# Substitutions in an antibody Fv against 50S ribosomal protein L38e

Target, 50S ribosomal protein L38e: MPKQIHNIDKFLELSEDAEECRVKRGKDQVKLKLRTRSYLYTLIVEPQKAEELLQQIKCQVVEARTGAEEA

Starting Fv: VH: QVQLQQSGPRLVRPSQTLSLTCAISGDSISRPYAHNSWIRQSPSRGLEWLGRTAAGKKVTNDYAVSVKSRITVNPDTSRNQFTLQLNSVTPEDTALYYCARFRQDPDDDEEPENYWGQGTLVTVSS VL: QSALTQPASVSGSPGQSITISCTGTSSDSDYFYSESWYQQHPDKAPKVLLYEVSTRPSGVSSRFSGSKSGNTASLTISGLQAEDQADYHCSSEEGIYYFVFGGGTKLTVL

Predicted structure:
């Protein structure tokens, strides 16, 4: 099941056990996607907040291709 | 298109083990982030999630507290199926049993999967 | 562990709008948009109408919409039609690993 997070502290907590965080940048918002063993967690934030959070997490960060947002 | 086909007995005696099988076609049971679940429905309890087997680097099984002492859900990757075993059944286990496949796309390129089997009505009666 | 509370029944006339509530008691509902809504006609498996509170899968009519305020998710059906007469179930993730369903709501279209 998809799990969209709306609490930043919970996102940071889950990131401690994540294998990686993928960053999918959109027009006015950024999706931060934690890949764990069994679940994919998504936090949607403004670009400035995304940069702040990415400096706080310890898991590997991978940029997703923005050109793949066509459908 | 992913499809789920259920099979198993419709009548089980009290104290026996209820066993059901869910065959998946159109995709692998082992796709990453696939949660292959069993859910039952009765007039008195409505829909009740029972448990799942989750695909990944390591297979993870999780069960509802209400049945965890009696339930097993196992994948069978060679047959692309997963099973339910519920031990020591009573008439309160009489229900319509569904299997379901839920999956997140790890790249967020496709919609999440939410597929259900056709249902199997199981009666537990002497 | 928590339960999701739905009204047992609701009714409406063709063309009206109705709303079905789903109130959670789980602490996890405070962190996630994880609520889903299912429609179930007699003798049929549930069919997902909405996931993540308000997202419609392809093929689901825009007459179905969802929202959440606090611990209460809502399904709204606009322009009621006779075929909307069915059972409606909400679900949510309980903890990291478990589904929880509401008790279900029977919609009657009069």
């Amino acid at each position: 099941m998809p799990k969209q997070i709306h609490n930043i502290d919970k996102f940071l907590e889950l990131s401690e056990d994540a294998e990686e965080c993928r960053v999918k940048r959109g027009k006015d918002q950024v999706k931060l996607k934690l890949r764990t063993r069994s679940y994919l967690y998504t936090l949607i934030v403004e670009p400035q907040k995304a940069e702040e959070l990415l400096q706080q997490i310890k898991c590997q960060v991978v940029e997703a291709r923005t050109g793949a947002e066509e459908a | 298109q992913v499809q789920l086909q259920q099979s198993g007995p419709r009548l089980v005696r009290p104290s026996q083990t209820l066993s059901l099988t869910c065959a998946i076609s159109g995709d692998s049971i082992s796709r990453p982030y696939a949660h292959n679940s069993w859910i039952r429905q009765s007039p008195s309890r409505g829909l009740e999630w029972l448990g799942r087997t989750a695909a990944g680097k390591k297979v993870t099984n999780d069960y509802a507290v209400s049945v965890k002492s009696r339930i097993t859900v196992n994948p069978d990757t060679s047959r692309n199926q997963f099973t339910l075993q519920l031990n020591s059944v009573t008439p309160e286990d009489t229900a319509l049993y569904y299997c379901a496949r839920f999956r997140q796309d790890p790249d967020d390129d496709e919609e999440p999967e939410n597929y259900w089997g056709q249902g199997t009505l199981v009666t537990v009666s002497s | 562990q928590s339960a999701l509370t739905q009204p047992a029944s609701v009714s409406g006339s063709p063309g009206q709008s109705i709303t079905i509530s789903c109130t959670g008691t789980s602490s996890d509902s405070d962190y996630f948009y994880s609520e889903s809504w299912y429609q179930q006609h007699p003798d049929k498996a549930p069919k997902v109408l909405l996931y993540e509170v308000s997202t419609r899968p392809s093929g689901v009519s825009s007459r179905f919409s969802g929202s959440k305020s606090g611990n209460t998710a809502s399904l709204t059906i606009s322009g009621l039609q006779a075929e909307d007469q069915a059972d409606y179930h909400c679900s949510s993730e309980e903890g990291i690993y478990y589904f929880v369903f509401g008790g279900g709501t029977k919609l009657t279209v009069l």

H: and L: mark the binder's heavy and light chains, and target residues have no prefix. Numbering is sequential along each chain.

In the starting complex, both chains surround the target's M1 and P2. CDR-L1 pairs backbones with Q4 and H6, heavy-chain loops meet S38 and Y39, and the acidic CDR-H3 faces K24, K31, K33 and R35. All structures and binding changes come from a model's predictions, not from measurement.

Each trial modifies the best design so far, initially the starting Fv, and only substitutions from better-ranking variants carry forward.

## Trial 1: H:H35→Q + H:Q104→F + L:Y31→D

What happens when three contacting loops change together?

Prediction: Binding is weaker. Originally H:H35 hydrogen-bonds to the S38 backbone, H:Q104 rests against P2 and L40, and L:Y31 lies against N7 and K10. The variant cannot be placed reliably, and no single substitution can be blamed.

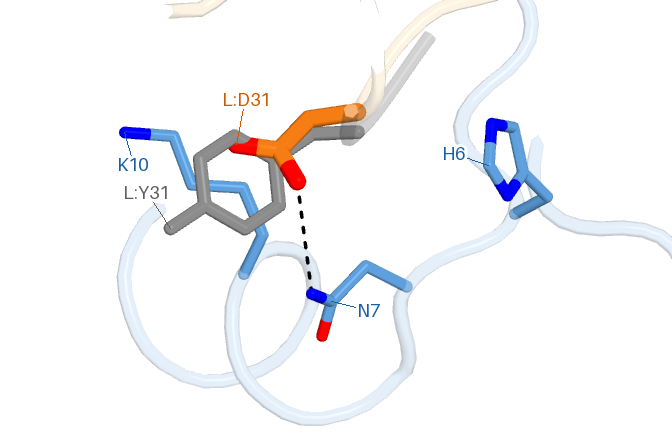
L:Y31→D beside H6, N7 and K10, with the old side chain gray, the new one orange and target residues blue. Only one of the repeated predictions is pictured each time, with dashes for its possible hydrogen bonds; the text counts only contacts that most of the models share.

## Trial 2: H:P106→L

How does leucine compare with this CDR-H3 proline?

Prediction: The design ranks worse. The H:P106 backbone hydrogen-bonds to R35, whereas the leucine variant's placement is uncertain. Proline restricts backbone motion, so it may help shape the loop for that contact.

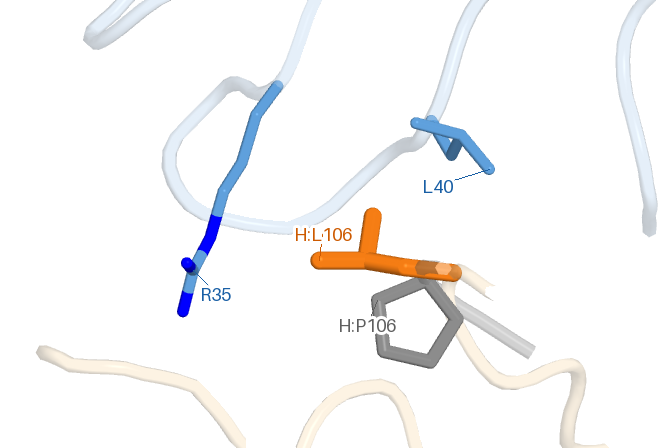
H:P106→L with R35 and L40.

## Trial 3: H:Q104→Y + L:Y31→D + L:E93→D

What do a tyrosine and two aspartates do?

Prediction: Binding weakens. The original residues touch P2 and L40, the H6–K10 region, and M1, K3 and Y39, respectively. No dependable arrangement emerges to show which contacts suffer.

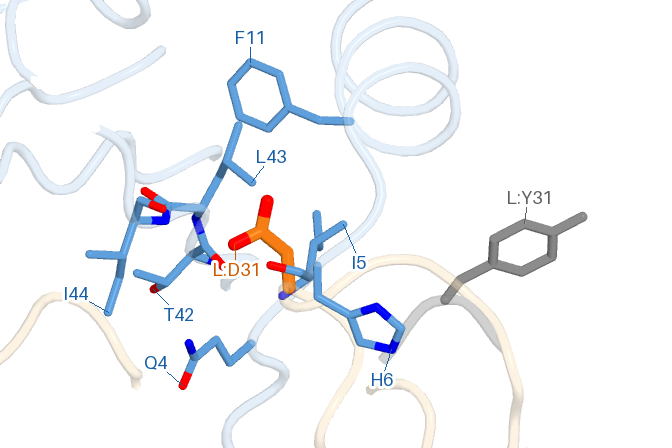
L:Y31→D, overlaid on the earlier pose, with Q4, I5, H6 and F11.

## Trial 4: H:Q104→W

Does tryptophan suit the space beside P2 and L40?

Prediction: It ranks worse. Glutamine touches both residues, but the tryptophan variant has no well-defined binding position. Although these neighbours are nonpolar, a rigid double ring may be too bulky here.

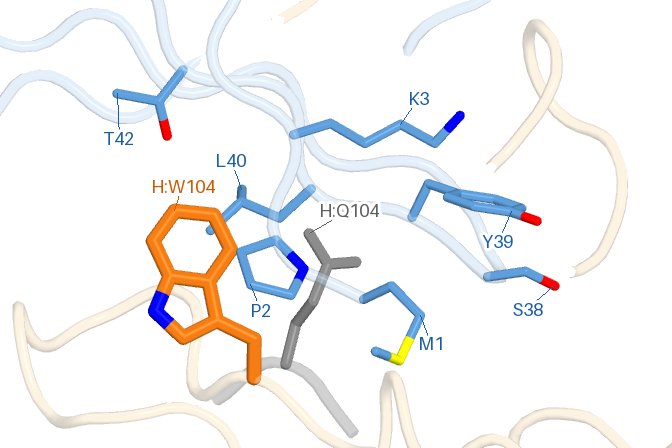
H:Q104→W with M1, P2, Y39 and L40.

## Trial 5: L:D30→G + L:E93→K + L:F99→Y

What if the light chain loses two acids and gains a hydroxyl?

Prediction: Binding is weaker, and the complex becomes uncertain. Beforehand, the L:D30 backbone bonds to H6, L:E93 adjoins K3, and L:F99 covers M1. Lysine could repel K3, though this trial does not isolate that effect.

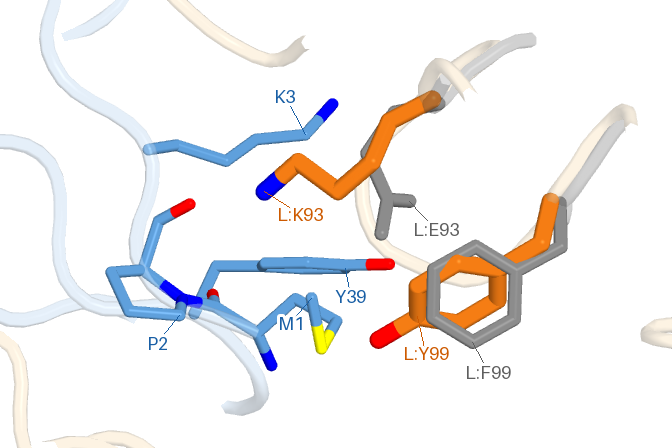
L:E93→K + L:F99→Y, overlaid on the earlier pose, with M1, K3 and Y39.

## Trial 6: L:E93→D

Does shortening this CDR-L3 acid matter?

Prediction: Binding is about the same. Aspartate keeps the Y39 hydrogen bond and adds a salt bridge and backbone hydrogen bond to K3, but loses contact with M1. These changes may cancel, and glutamate stays.

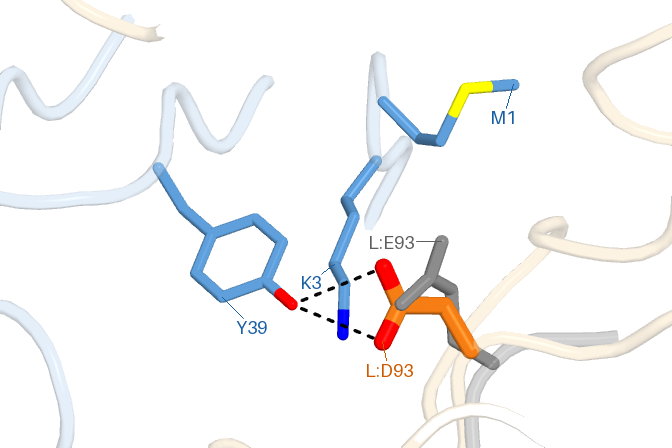
L:E93→D with M1, K3 and Y39.

## Trial 7: H:P112→L

What does leucine do opposite P2?

Prediction: The ranking is essentially unchanged, so proline stays. Either side chain touches P2. Nearby, H:D109 takes over the K31 salt bridge from H:D108 and gains one to K33, suggesting that the loop's acids can trade partners.

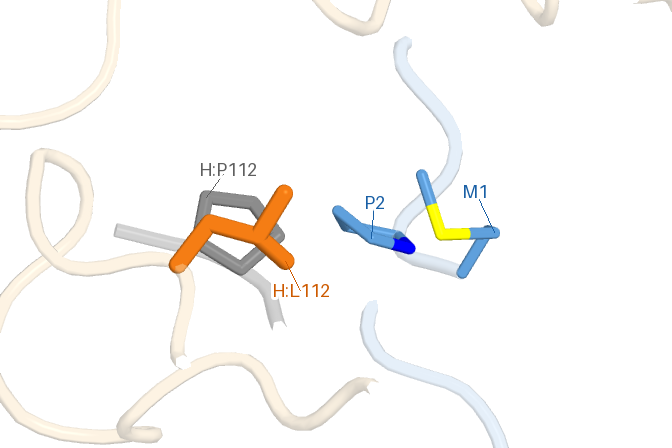
H:P112→L with M1 and P2.

## Trial 8: H:Q104→F

How does phenylalanine fare here on its own?

Prediction: It ranks worse. Glutamine's fit against P2 and L40 gives way to an unreliable complex. As with tryptophan, ring bulk or loss of the polar amide could be responsible.

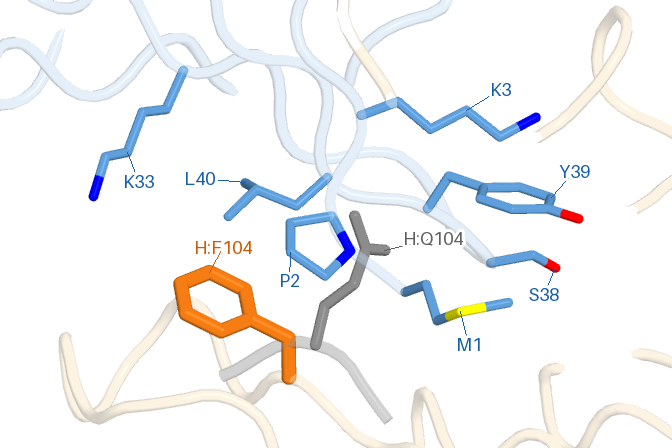
H:Q104→F with P2, K33 and L40.

## Trial 9: H:H35→Q + H:Q104→Y + L:Y31→D

What if the first trial's combination uses tyrosine instead?

Prediction: Binding is weaker than for the best design so far. The model cannot establish what replaces the contacts around S38, P2 and N7. Every variant with an aromatic at H:104 ranks worse, making it a plausible contributor.

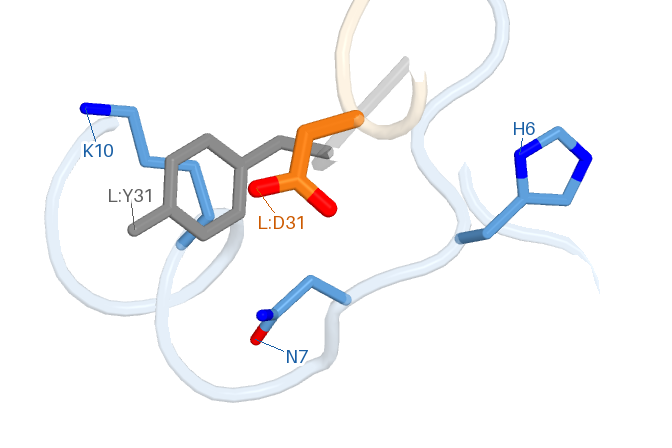
L:Y31→D with H6, N7 and K10.

## Trial 10: H:P112→Y + H:N114→W + L:Y31→L

What happens when CDR-H3 gains two aromatics and CDR-L1 loses one?

Prediction: Binding is stronger, and all three substitutions carry forward. H:Y112 reaches L40 as well as P2, and H:W114 lies against M1, which asparagine only grazes. L:L31 retains the H6 backbone pairing and N7 contact but leaves K10.

Elsewhere, H:Y33 switches its hydrogen bond from the T36 backbone to E19, and H:F102 replaces H:Q104 against P2. Fuller coverage of the nonpolar patch may explain the gain, although no substitution earns individual credit.

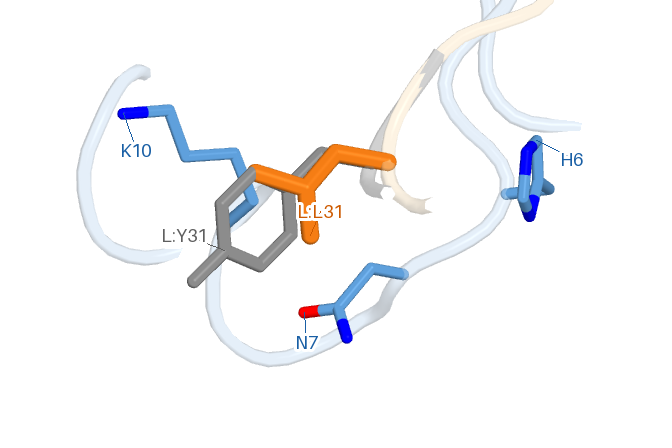
L:Y31→L with H6, N7 and K10.

## Trial 11: H:T60→R

How does arginine fare at the interface's edge in CDR-H2?

Prediction: The design ranks far worse. Threonine only brushes R37 and S38, and the arginine variant cannot be positioned with confidence. A long, positive side chain may crowd this loop or repel R37.

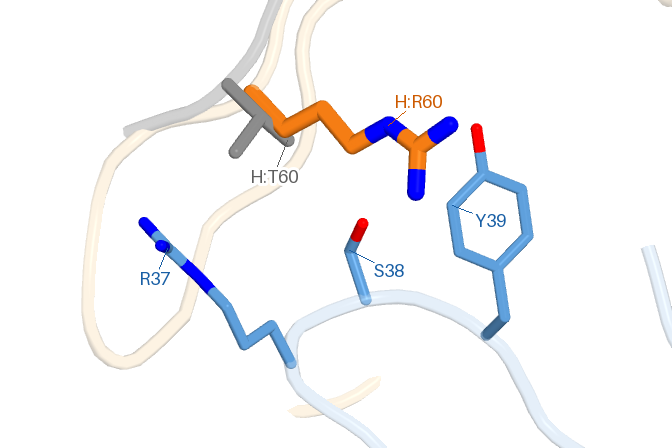
H:T60→R, overlaid on the earlier pose, with R37, S38 and Y39.

## Trial 12: H:G56→F + L:E93→D + L:Y97→E

What comes of combining a CDR-H2 ring with two CDR-L3 substitutions?

Prediction: This ranks better and becomes the best design so far. Glycine scarcely reaches R37, whereas H:F56 spreads along R37 through L40. L:D93 keeps the K3 salt bridge and adds hydrogen bonds to K3 and Y39. L:E97 makes no lasting contact, giving up tyrosine's faint touch on Y39.

The new ring is a plausible contributor, since L:E93→D alone is neutral in the starting design, but its effect is not isolated.

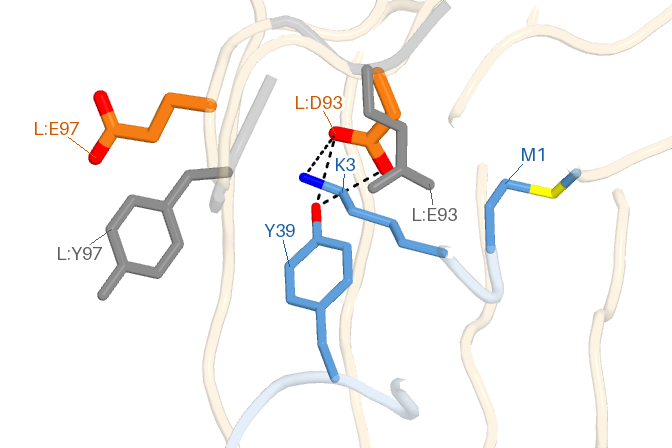
L:E93→D + L:Y97→E with M1, K3 and Y39.

## Trial 13: H:E110→D

Does acid length matter beside the target's lysine cluster?

Prediction: Binding is stronger with aspartate, which is kept. Glutamate forms salt bridges with K24 and K31, while aspartate also pairs with K33. The shorter side chain probably centres the same charge better among the lysines.

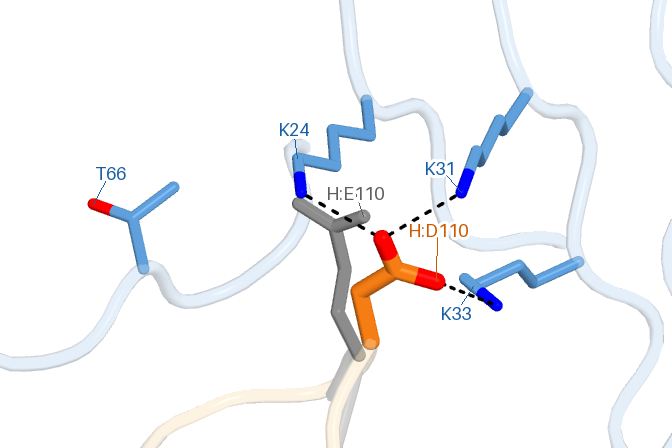
H:E110→D with K24, K31 and K33.

## Trial 14: H:D109→E + H:Y112→T + L:F99→I

What if one acid lengthens while two aromatics become smaller, branched residues?

Prediction: Binding is far weaker, with no trustworthy structure. Beforehand, H:D109 forms salt bridges with R22 and R65, H:Y112 covers P2 and L40 and bonds to K33, and L:F99 touches M1. Both charge pairing and nonpolar packing may suffer.

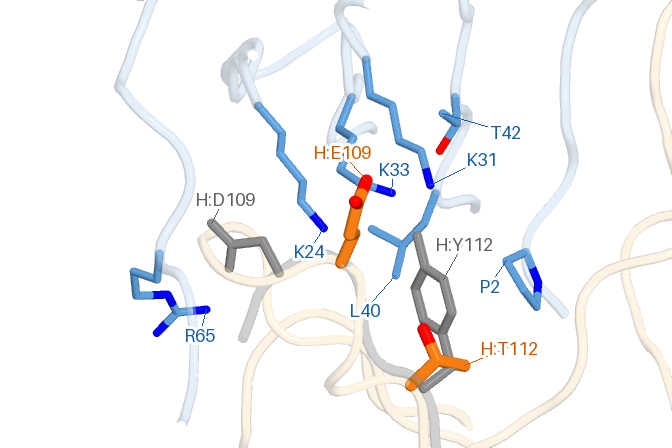
H:D109→E + H:Y112→T, overlaid on the earlier pose, with P2, K33, L40 and R65.

## Trial 15: H:H35→I + H:D105→A + H:D108→Y

How does a less polar heavy chain compare?

Prediction: It ranks worse. Isoleucine loses histidine's hydrogen bonds to the M1 and S38 backbones. H:A105 remains marginal beside R65, and H:Y108 touches T66 and G67 as aspartate does. H:F102 also loses M1, and H:Y112 loses L40. The missing bonds and looser packing may both contribute.

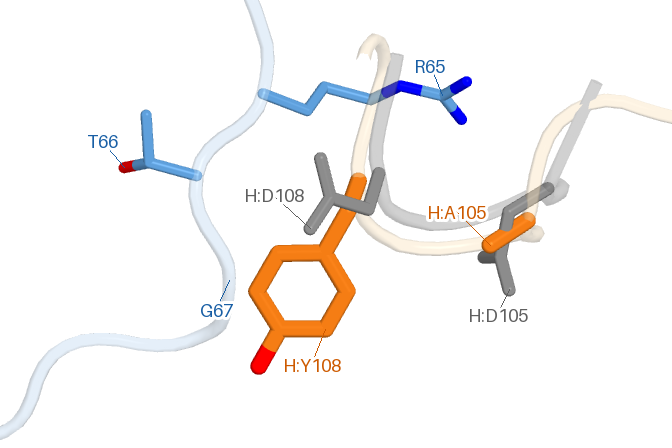
H:D108→Y + H:D105→A with R65, T66 and G67.

## Trial 16: L:L31→D

What does aspartate alone do at this CDR-L1 position?

Prediction: Binding holds about level, so leucine stays. Aspartate preserves the H6 backbone pairing, hydrogen-bonds to N7 and touches K10. This tolerance suggests that it may not be what weakens the earlier combinations, although their background differs.

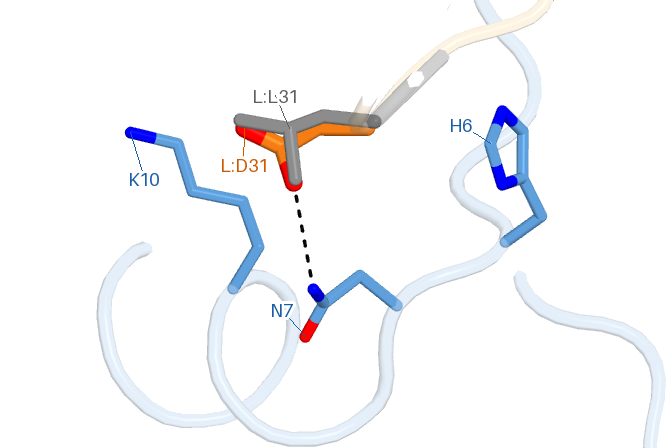
L:L31→D with H6, N7 and K10.

## Which design ranks best overall?

The design from trial 13 ranks far better than the start and has a confidently predicted interface. It carries H:G56→F + H:E110→D + H:P112→Y + H:N114→W + L:Y31→L + L:E93→D + L:Y97→E.

Final Fv: VH: QVQLQQSGPRLVRPSQTLSLTCAISGDSISRPYAHNSWIRQSPSRGLEWLGRTAAFKKVTNDYAVSVKSRITVNPDTSRNQFTLQLNSVTPEDTALYYCARFRQDPDDDDEYEWYWGQGTLVTVSS VL: QSALTQPASVSGSPGQSITISCTGTSSDSDLFYSESWYQQHPDKAPKVLLYEVSTRPSGVSSRFSGSKSGNTASLTISGLQAEDQADYHCSSDEGIEYFVFGGGTKLTVL

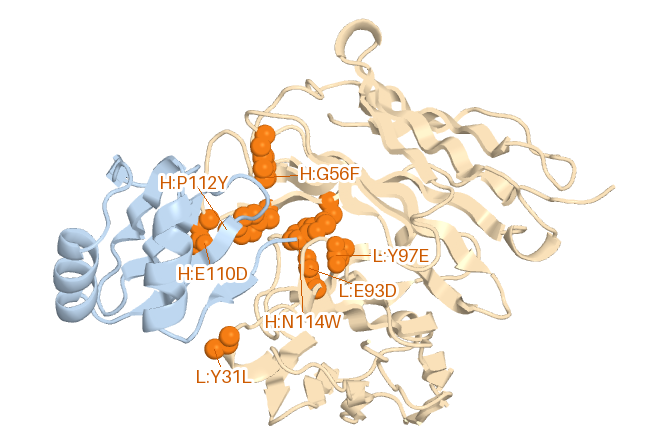
The final complex, with the target pale blue, the binder pale orange and substituted side chains as orange spheres.

## What does this target want from a binder?

The predictions favor aromatic cover over the M1, P2 and L40 patch, supplied by H:F102, H:Y112, H:W114 and L:F99. H:F56 lines R37 through Y39, while L:F32 sits against I5, L14 and Y41.

They also favor well-placed acids: H:D110 among K24, K31 and K33, H:D109 beside R22 and R65, and an acid at L:93 facing K3. H:H35 and the CDR-L1 backbone supply hydrogen bonds to the target's backbone, with either leucine or aspartate tolerated at L:31.

The predictions argue against aromatics at H:104, leucine at H:106 and arginine at H:60. Replacing H:H35, making L:93 positive or shrinking the aromatics around M1 and P2 also looks unfavorable, though that evidence comes only from combined substitutions.